# Reading the side chains of an antibody designed against Ribonuclease TUDOR 1

The target was a TNase-like domain of Ribonuclease TUDOR 1 from *Arabidopsis thaliana*. Its site was a mostly helical surface, with leucines and aromatic rings set among lysines and glutamates.

Target sequence: QWLKGRVKAVTSGDCLVITALSHNRAGPPPEKTITFSSLMAPKMARRGGIDEPFAWESKEFLRKLCIGKEVAFKVDYKVEAIAGREFGSVFLGNENLAKLVVKTGWAKVREPGQQNQDKVSPYIKELLQLEELAKQEGYGRWSK

Starting antibody Fv: VH: QVQLQESGPGLVKPSQTLSLTCSFSGFSISRSGLSYGWIRQPSGKGLEWLAYIEYNGKKYYNPSLKSRLTISKDTSKNQVSLKITSVTAADTAVYFCARIIFSAFDYWGQGTLVTVSS VL: DIQMTQSTSSLSASVGDRVTITCRASQRITIGLAWYQQKPGKAVKLLIYYIPNLYSGVPSRFSGSGSGTDYTLTISSLQQEDFATYFCQQSFSLPWTFGQGTKLEIK

Computed backbone of the complex, before any changes:
């Protein structure tokens, strides 16, 4: 089921922190961290490390696009092996953000491994097509 | 070099069907992720979006022209076409085809003038 | 339908000036605002898509900003080749609509 929220933060080119628009409890609104299903943005470094090429550009593209804006989102699956991390689909207006991030060349499409073949975006076929377009045109991380 | 070229009849009589073709060179319209559209500009007026077709075949039309429009593509000829039925003088305009990415028009043709006159 | 209004039809400026062109939507837009440049005898060029993203090959002196109903295109240091007509376009809601254009002329 689709939920609505507001983008509070962008932690990478494929990951958002979304808050509830309203709630009937005291304290800060509930938050949910959603990683885009079947996507891999270039990784931001952890302490002492070096960002992968294009990590900052990928993050900034997504942040400038959606920070502070209302989105509709749905959890597609959870991965227990990484602390039950939630993967989902996120829409800004009529635009699927995962499709837009892939089409602009700021994330790869991640196909599932043999053990996780059911953990895939409902949009995987179109995402693969859009990745191929981005590669052919040299967009984002595919630039030379 | 990506190029788009409109071709059309120049002059069309009222009540007839206007047929336009956009020929593409420098890329294939069979590529995924792209869409193609038509825009017109009547003399002394602003740009008016008419229709677009997605790479997956889905079509969208400006409701102000309602059922008079048909957009189609022919990947074997690398062409996108637009038909407008029952034309009137109000359909006199320069017609542009354009490629669509990111819900914006990134390559435009030069435009072709179509005059509807008795 | 969403009407896009560019209240200034013509603007005069000199090379080196900072220029701002405005565009207003008749209702709020969440996403889908683009800017174009048109010169006589030349194909229309896309400058900015999904505010504020710069299209490939467009000089960095061009920038787009805005939200809700109010949007701007800024040229930080005007060059000779920037004298042209500029249009905004919304793709948030069908039908997609354009502003009427702002002609940027040499002073």
């Amino acid at each position: 089921q689709w939920l609505k929220g507001r983008v509070k933060a962008v932690t990478s080119g494929d990951c958002l922190v979304i808050t509830a628009l309203s709630h009937n409890r005291a304290g800060p609104p509930p938050e949910k961290t959603i990683t885009f299903s079947s996507l891999m943005a270039p990784k931001m470094a952890r302490r002492g490390g070096i960002d992968e090429p294009f990590a900052w550009e990928s993050k900034e593209f997504l942040r400038k696009l959606c920070i502070g804006k209302e989105v509709a989102f749905k959890v597609d699956y959870k991965v227990e092996a990484i602390a039950g991390r939630e993967f989902g689909s996120v829409f800004l207006g009529n635009e699927n953000l995962a499709k837009l991030v892939v089409k602009t060349g700021w994330a790869k499409v991640r196909e599932p491994g043999q053990q996780n073949q059911d953990k895939v975006s409902p949009y995987i076929k179109e995402l693969l097509q859009l990745e191929e377009l981005a590669k052919q045109e040299g967009y984002g991380r595919w630039s030379k | 070099q990506v190029q788009l070229q409109e071709s059309g009849p120049g002059l069309v009589k009222p009540s007839q069907t206007l047929s336009l073709t956009c020929s593409f060179s420098g890329f294939s319209i069979s590529r995924s992720g792209l869409s193609y559209g038509w825009i017109r500009q009547p003399s002394g007026k602003g740009l008016e979006w008419l229709a677009y077709i997605e790479y997956n075949g889905k079509k969208y039309y400006n409701p102000s022209l309602k059922s008079r429009l048909t957009i189609s593509k022919d990947t074997s000829k690398n062409q996108v076409s637009l038909k407008i039925t029952s034309v009137t003088a109000a359909d006199t305009a320069v017609y542009f085809c354009a490629r669509i990415i990111f819900s914006a028009f990134d390559y435009w043709g030069q435009g072709t003038l179509v005059t509807v006159s008795s | 339908d969403i009407q896009m209004t560019q209240s200034t039809s013509s603007l005069s400026a000199s090379v080196g000036d900072r220029v701002t062109i405005t565009c207003r939507a008749s209702q709020r837009i969440t996403i889908g605002l683009a800017w174009y440049q048109q010169k006589p005898g030349k194909a229309v060029k896309l400058l900015i898509y999904y505010i504020p993203n710069l299209y490939s090959g467009v000089p960095s002196r061009f920038s787009g900003s805005g939200s809700g109903t109010d949007y701007t295109l800024t040229i930080s240091s005007l060059q000779q080749e920037d004298f042209a007509t500029y249009f905004c376009q919304q793709s948030f809601s069908l039908p997609w609509t354009f502003g009427q254009g702002t002609k940027l002329e040499i002073k």

All structures and binding outcomes here were computed, not measured. Numbering runs sequentially along each chain. Binder residues are marked heavy or light, and all others belong to the target. Each variant was built on, and compared with, the template, meaning the best design up to that point.

## Variant 1

Heavy F102L replaced a CDR-H3 ring lying against target K103, T104 and Y139. Light Y50R replaced a CDR-L2 tyrosine that touched L65 and L100 and hydrogen-bonded to E95. The swaps left the predicted hold on the target far looser. No reliable pose emerged; one or both rings probably supplied important packing.

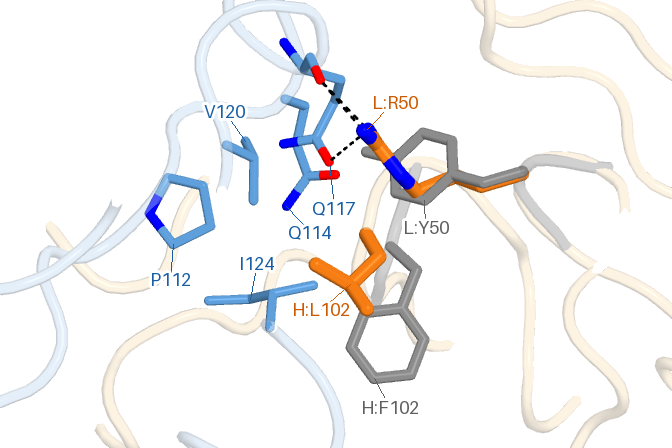
Light Y50R and heavy F102L near target P112, Q114 and Q117, with the template overlaid on the new pose (old side chains gray, new orange, target blue). Here and below, any dashes link polar atoms that lie close in one sampled model; the text counts only contacts that most of the models share.

## Variant 2

Heavy S32Y enlarged a CDR-H1 serine touching Q129, and light P52A replaced a CDR-L2 proline against K64. Relative to the template, the pair seemed to strongly favor modelled complex formation, and both were kept.

The tyrosine reached L130 as well as Q129, while the alanine made a backbone hydrogen bond to K64. Heavy R99 gained a hydrogen bond to Y139, although heavy S103 and light Y50 lost theirs to E95. Added nonpolar burial or a freer backbone may have helped.

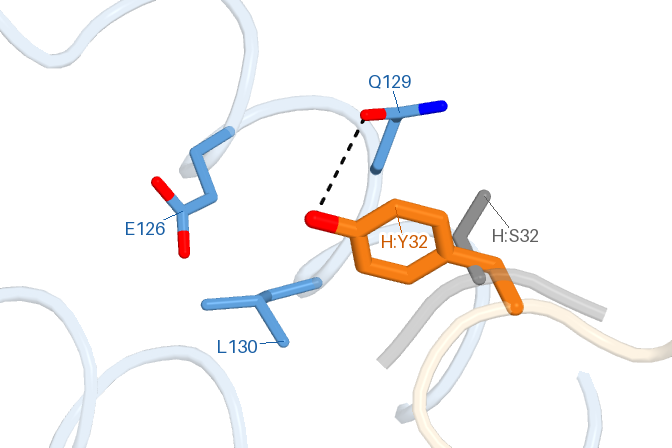
Heavy S32Y with target E126, Q129 and L130.

## Variant 3

Heavy R31T and heavy R99N removed arginines salt-bridged to E137, while heavy Y32L replaced the ring on Q129 and L130. Scoring suggested much poorer predicted binding. The binder could not be placed confidently, perhaps because E137 had lost both positive partners.

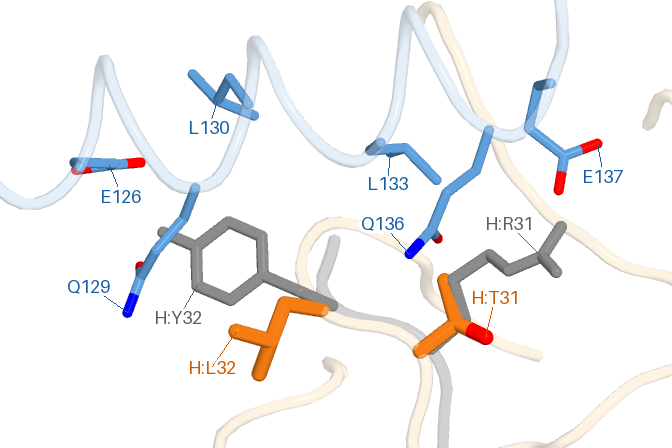
Heavy Y32L and R31T with target Q129, L130, Q136 and E137.

## Variant 4

Heavy R31T again removed the arginine contacting L133, Q136 and E137. Light A52F enlarged the alanine bonded to K64, and light F92G removed a CDR-L3 ring without a steady partner. Together they produced slightly tighter computed binding, giving a new template.

The threonine only grazed L133 and Q136, and the new phenylalanine rested on K64. Heavy R31 thus appeared dispensable, possibly because heavy R99 remained to pair with E137.

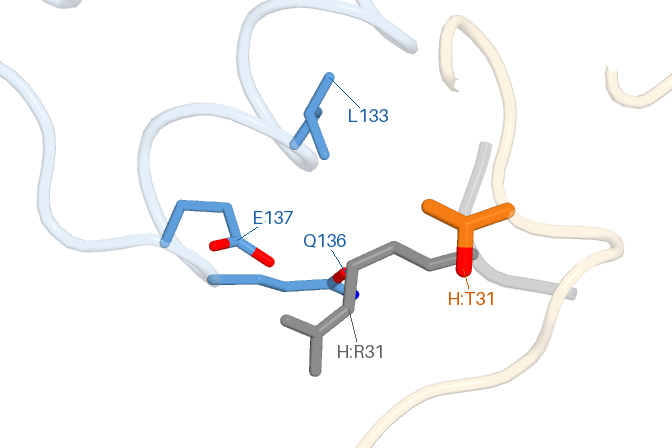
Heavy R31T with target L133, Q136 and E137.

## Variant 5

Heavy Y32P replaced the ring on Q129 and L130, and light I31V shortened a CDR-L1 residue against L65 and E95. Heavy S103N and light S91G changed serines lacking steady contacts. Predicted engagement of the target intensified slightly, and all four were carried forward.

The proline kept Q129, and the valine kept both partners. The asparagine hydrogen-bonded to E95, as did heavy Y55 to Q129 and light Y50 to K103. These polar gains may have outweighed some lost packing.

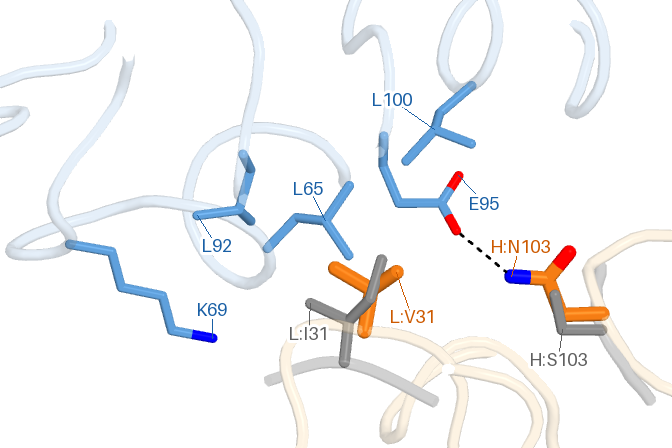
Light I31V and heavy S103N with target L65, L92 and E95.

## Variant 6

Heavy T31S trimmed a residue grazing L133 and Q136, heavy Y55T removed the CDR-H2 partner of Q129, and heavy F102D replaced the ring on K103, T104 and Y139. This left the modelled hold far looser.

The binder shifted pose, with the aspartate meeting N94 and salt-bridging to K99, and the other two making no steady contact. A small, charged group was probably a poor substitute for a broad nonpolar face.

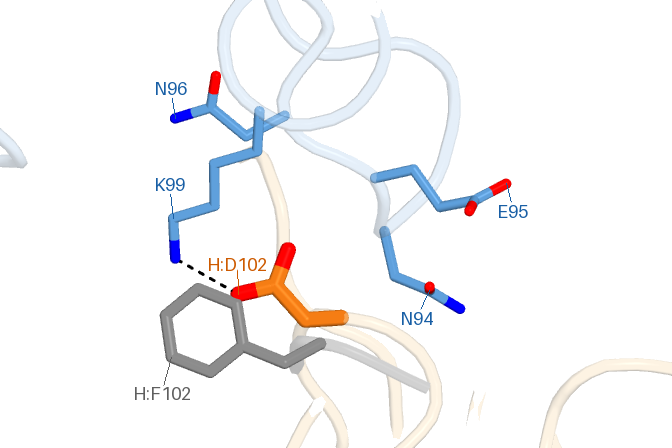
Heavy F102D near target N94 and K99, with the template overlaid on the new pose.

## Variant 7

Heavy R99N removed the salt-bridge partner of E137. Light F52E, N53Y and G92D changed residues that touched K64, touched F61 and skimmed N94, respectively. The set seemed to strongly disfavor computed complex formation. Without a dependable pose the cause stayed uncertain, though losing heavy R99 echoed variant 3.

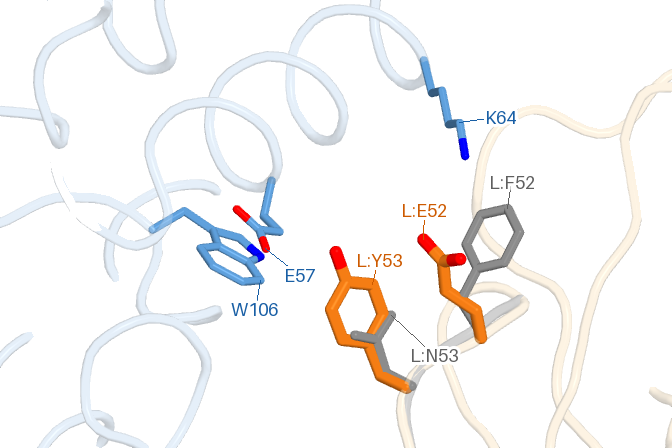
Light N53Y and F52E near target E57, K64 and W106, with the template overlaid on the new pose.

## Variant 8

Heavy T31Y enlarged the residue beside L133 and Q136, light T30K changed one with a backbone hydrogen bond to K69, and light F52Y added a hydroxyl to the ring on K64. The calculation suggested much poorer binding. Crowding was possible, but there was no trustworthy pose to explain the loss.

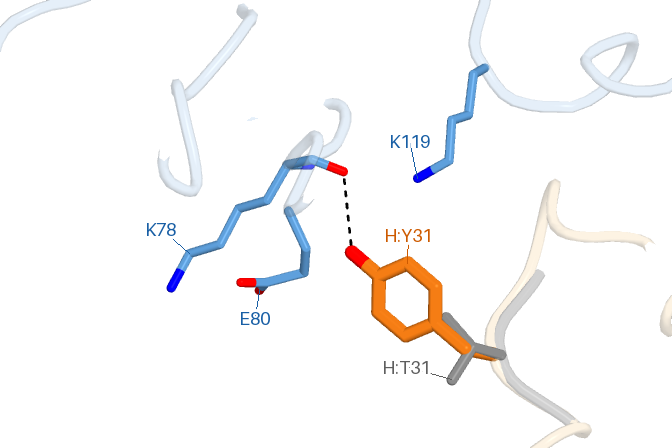
Heavy T31Y near target K78, E80 and K119, with the template overlaid on the new pose.

## Variant 9

Heavy G33F added a ring where glycine skimmed L130 and L133. Heavy S35A, heavy K59A and light I51V altered residues without steady contacts. They produced roughly equivalent predicted binding, so the template stayed.

The phenylalanine covered E126, Q129 and L130, but heavy Y55 lost its bond to Q129 and heavy D106 sat near the like-charged E137. Gains and costs may have cancelled.

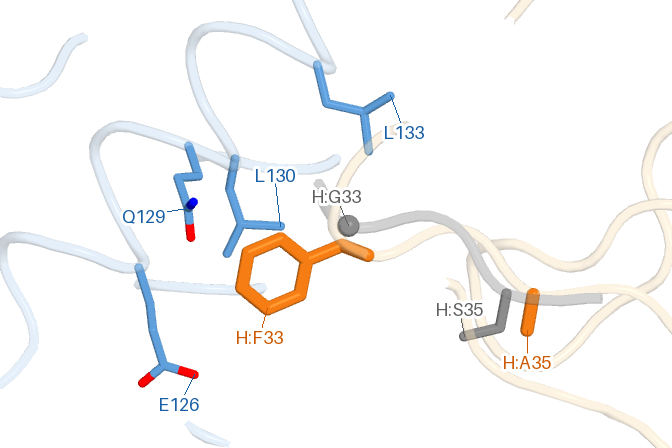
Heavy G33F and S35A with target E126, Q129, L130 and L133.

## Variant 10

Heavy N103E put an acid in place of the hydrogen-bond partner of E95. Light Y55H and G92L changed residues brushing Y139 and N94, respectively. Modelled engagement waned.

The glutamate formed a salt bridge with K103 but lay close to negative E95, an ambiguous trade. Both swapped light residues lost their faint contacts, which may also have mattered.

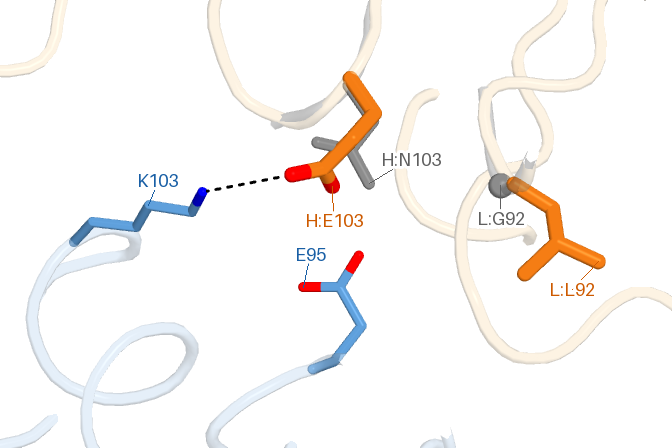
Heavy N103E and light G92L with target E95 and K103.

## Variant 11

Light T30I and V31I altered the CDR-L1 pair contacting K69, L65 and E95. Light N53V and G92Y changed the neighbors of F61 and N94. The expected hold was left about as it was, and none was kept.

Light I30 retained the backbone bond to K69 and added packing on L92, while light Y50 lost its contacts with F61 and K103. The K69 bond apparently did not require threonine.

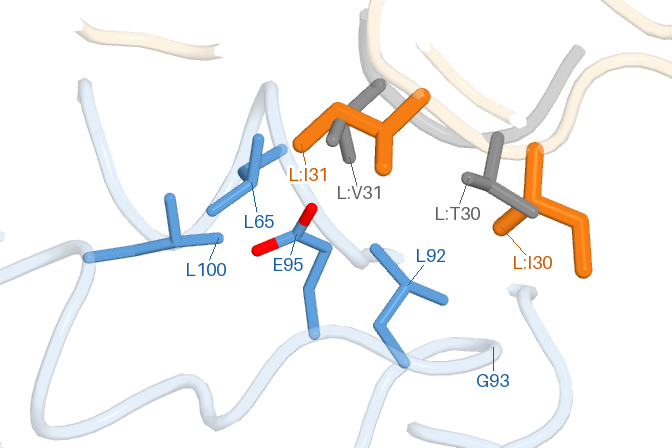
Light V31I and T30I with target L65, L92 and E95.

## Variant 12

Heavy I100V shortened a residue without a steady partner, while light Y55H and G92F revisited the faint contacts with Y139 and N94. The swaps seemed to slightly disfavor predicted complex formation.

Both faint contacts disappeared. Light Y55H, shared with variant 10, was a plausible cause, since variant 11 had tolerated a ring at light 92, but it was never tested alone.

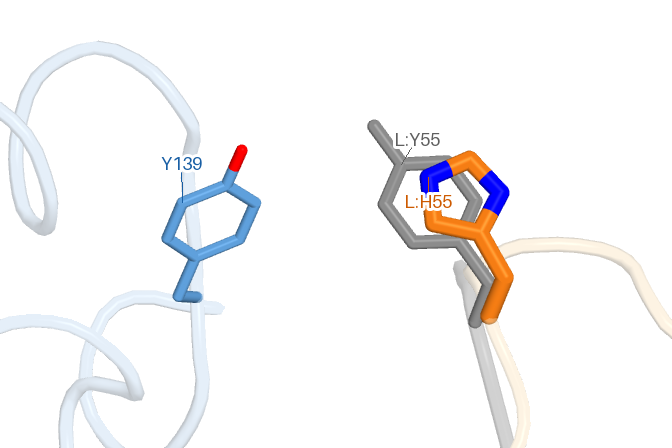
Light Y55H with target Y139.

## Variant 13

Heavy T31G removed a side chain grazing L133 and Q136, heavy R99Y replaced the partner of E137, and light V31Y enlarged the residue against L65 and E95. Scoring suggested far poorer computed binding.

No convincing pose was found, as with every variant lacking heavy R99. The missing charge was a likely factor, though light Y31 might also have been too bulky.

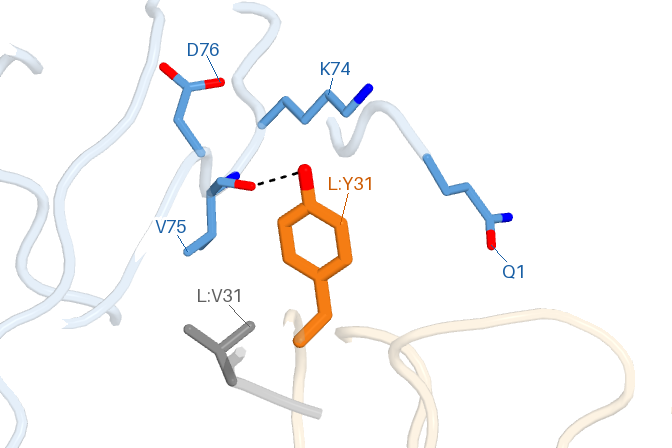
Light V31Y near target K74, V75 and D76, with the template overlaid on the new pose.

## Variant 14

Heavy K59E reversed a charge with no steady target contact, and light N53V replaced the asparagine on F61. They produced essentially equivalent modelled binding and were not adopted.

The valine still touched F61, suggesting that this contact needed no amide. Light F52 gained F61 and L65, while light Y50 lost its bond to K103.

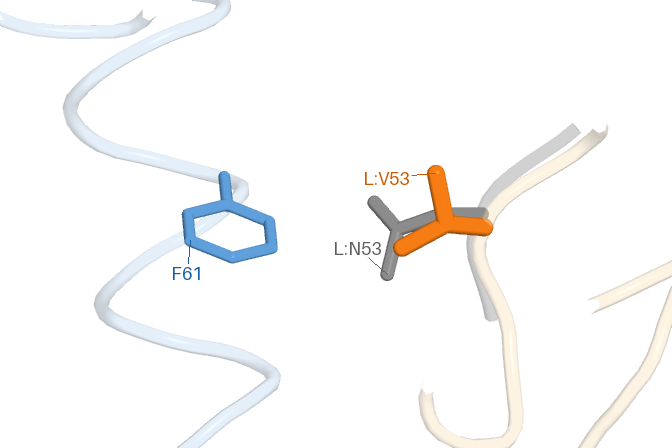
Light N53V with target F61.

## Variant 15

Heavy G33L enlarged the glycine beside L130 and L133, heavy N103E replaced the partner of E95, and light N53V changed the residue on F61. Predicted engagement persisted nearly unchanged, and the template stood.

The leucine lay on E126, Q129 and L130, but heavy P32 and heavy Y55 lost Q129, apparently exchanging one set of contacts for another. The glutamate again neared E95, so that repulsion seemed tolerable in this combination.

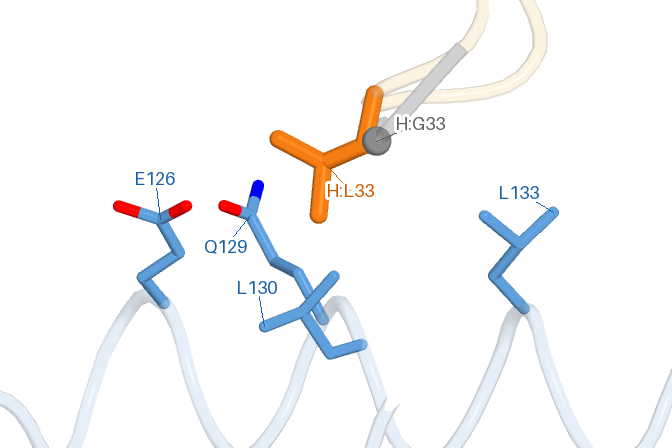
Heavy G33L with target E126, Q129, L130 and L133.

## Variant 16

Heavy L34S replaced the CDR-H1 leucine resting on L133, and heavy N103R replaced the asparagine bonded to E95. The pair left the computed hold far looser.

The arginine formed a salt bridge with E95, but the serine made no steady contact. Losing the leucine pairing probably cost more than the new charge pair returned, although neither swap was isolated.

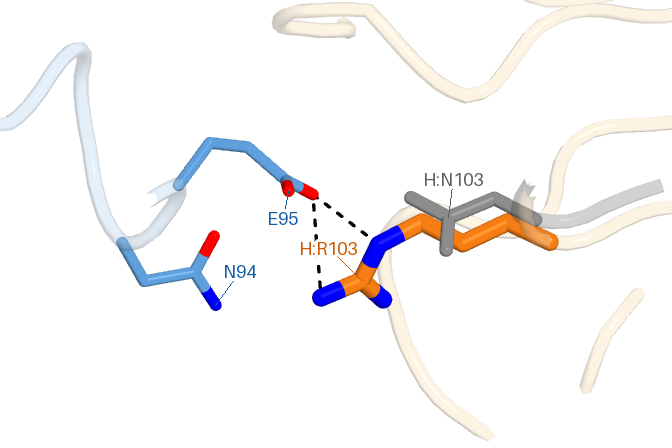
Heavy N103R with target N94 and E95.

## What the predictions favored

Variant 5 was the best design, with far better predicted binding than the start. It carried heavy R31T, S32P and S103N, and light I31V, P52F, S91G and F92G.

Final sequence: VH: QVQLQESGPGLVKPSQTLSLTCSFSGFSISTPGLSYGWIRQPSGKGLEWLAYIEYNGKKYYNPSLKSRLTISKDTSKNQVSLKITSVTAADTAVYFCARIIFNAFDYWGQGTLVTVSS VL: DIQMTQSTSSLSASVGDRVTITCRASQRITVGLAWYQQKPGKAVKLLIYYIFNLYSGVPSRFSGSGSGTDYTLTISSLQQEDFATYFCQQGGSLPWTFGQGTKLEIK

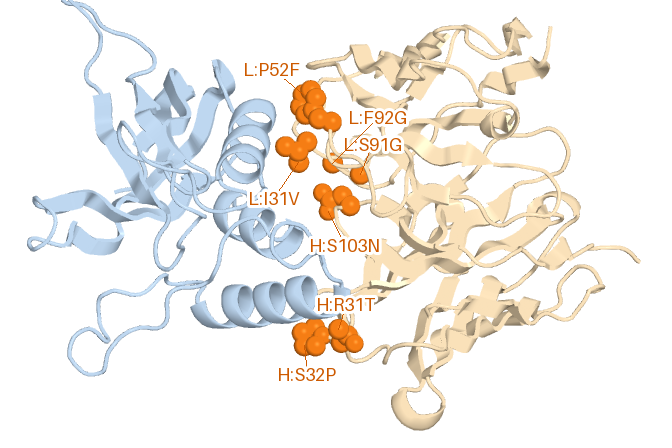
The final complex, with the target pale blue, the binder pale orange and side chains changed from the start as orange spheres.

On the heavy chain, the predictions favored an arginine at 99 facing target E137, surrounded by nonpolar packing: heavy L34 on L133, heavy I101 on L133 and Y139, and heavy F102 on K103, T104 and Y139. Heavy N103 and heavy Y55 added hydrogen bonds to E95 and Q129.

On the light chain, they favored a tyrosine at 50 across target F61, L100 and T104, and a branched aliphatic residue at light 31 against L65. The largest gain came when light 52 lost its proline and heavy 32 its serine; these ended as phenylalanine on K64 and proline on Q129. Heavy 33, heavy 59 and light 53 tolerated some change.

Because swaps always came in groups, the cautions remained inferences. The predictions favored leaving heavy R99 and the central aromatic rings in place, and avoiding the sacrifice of hydrophobic packing for a new salt bridge.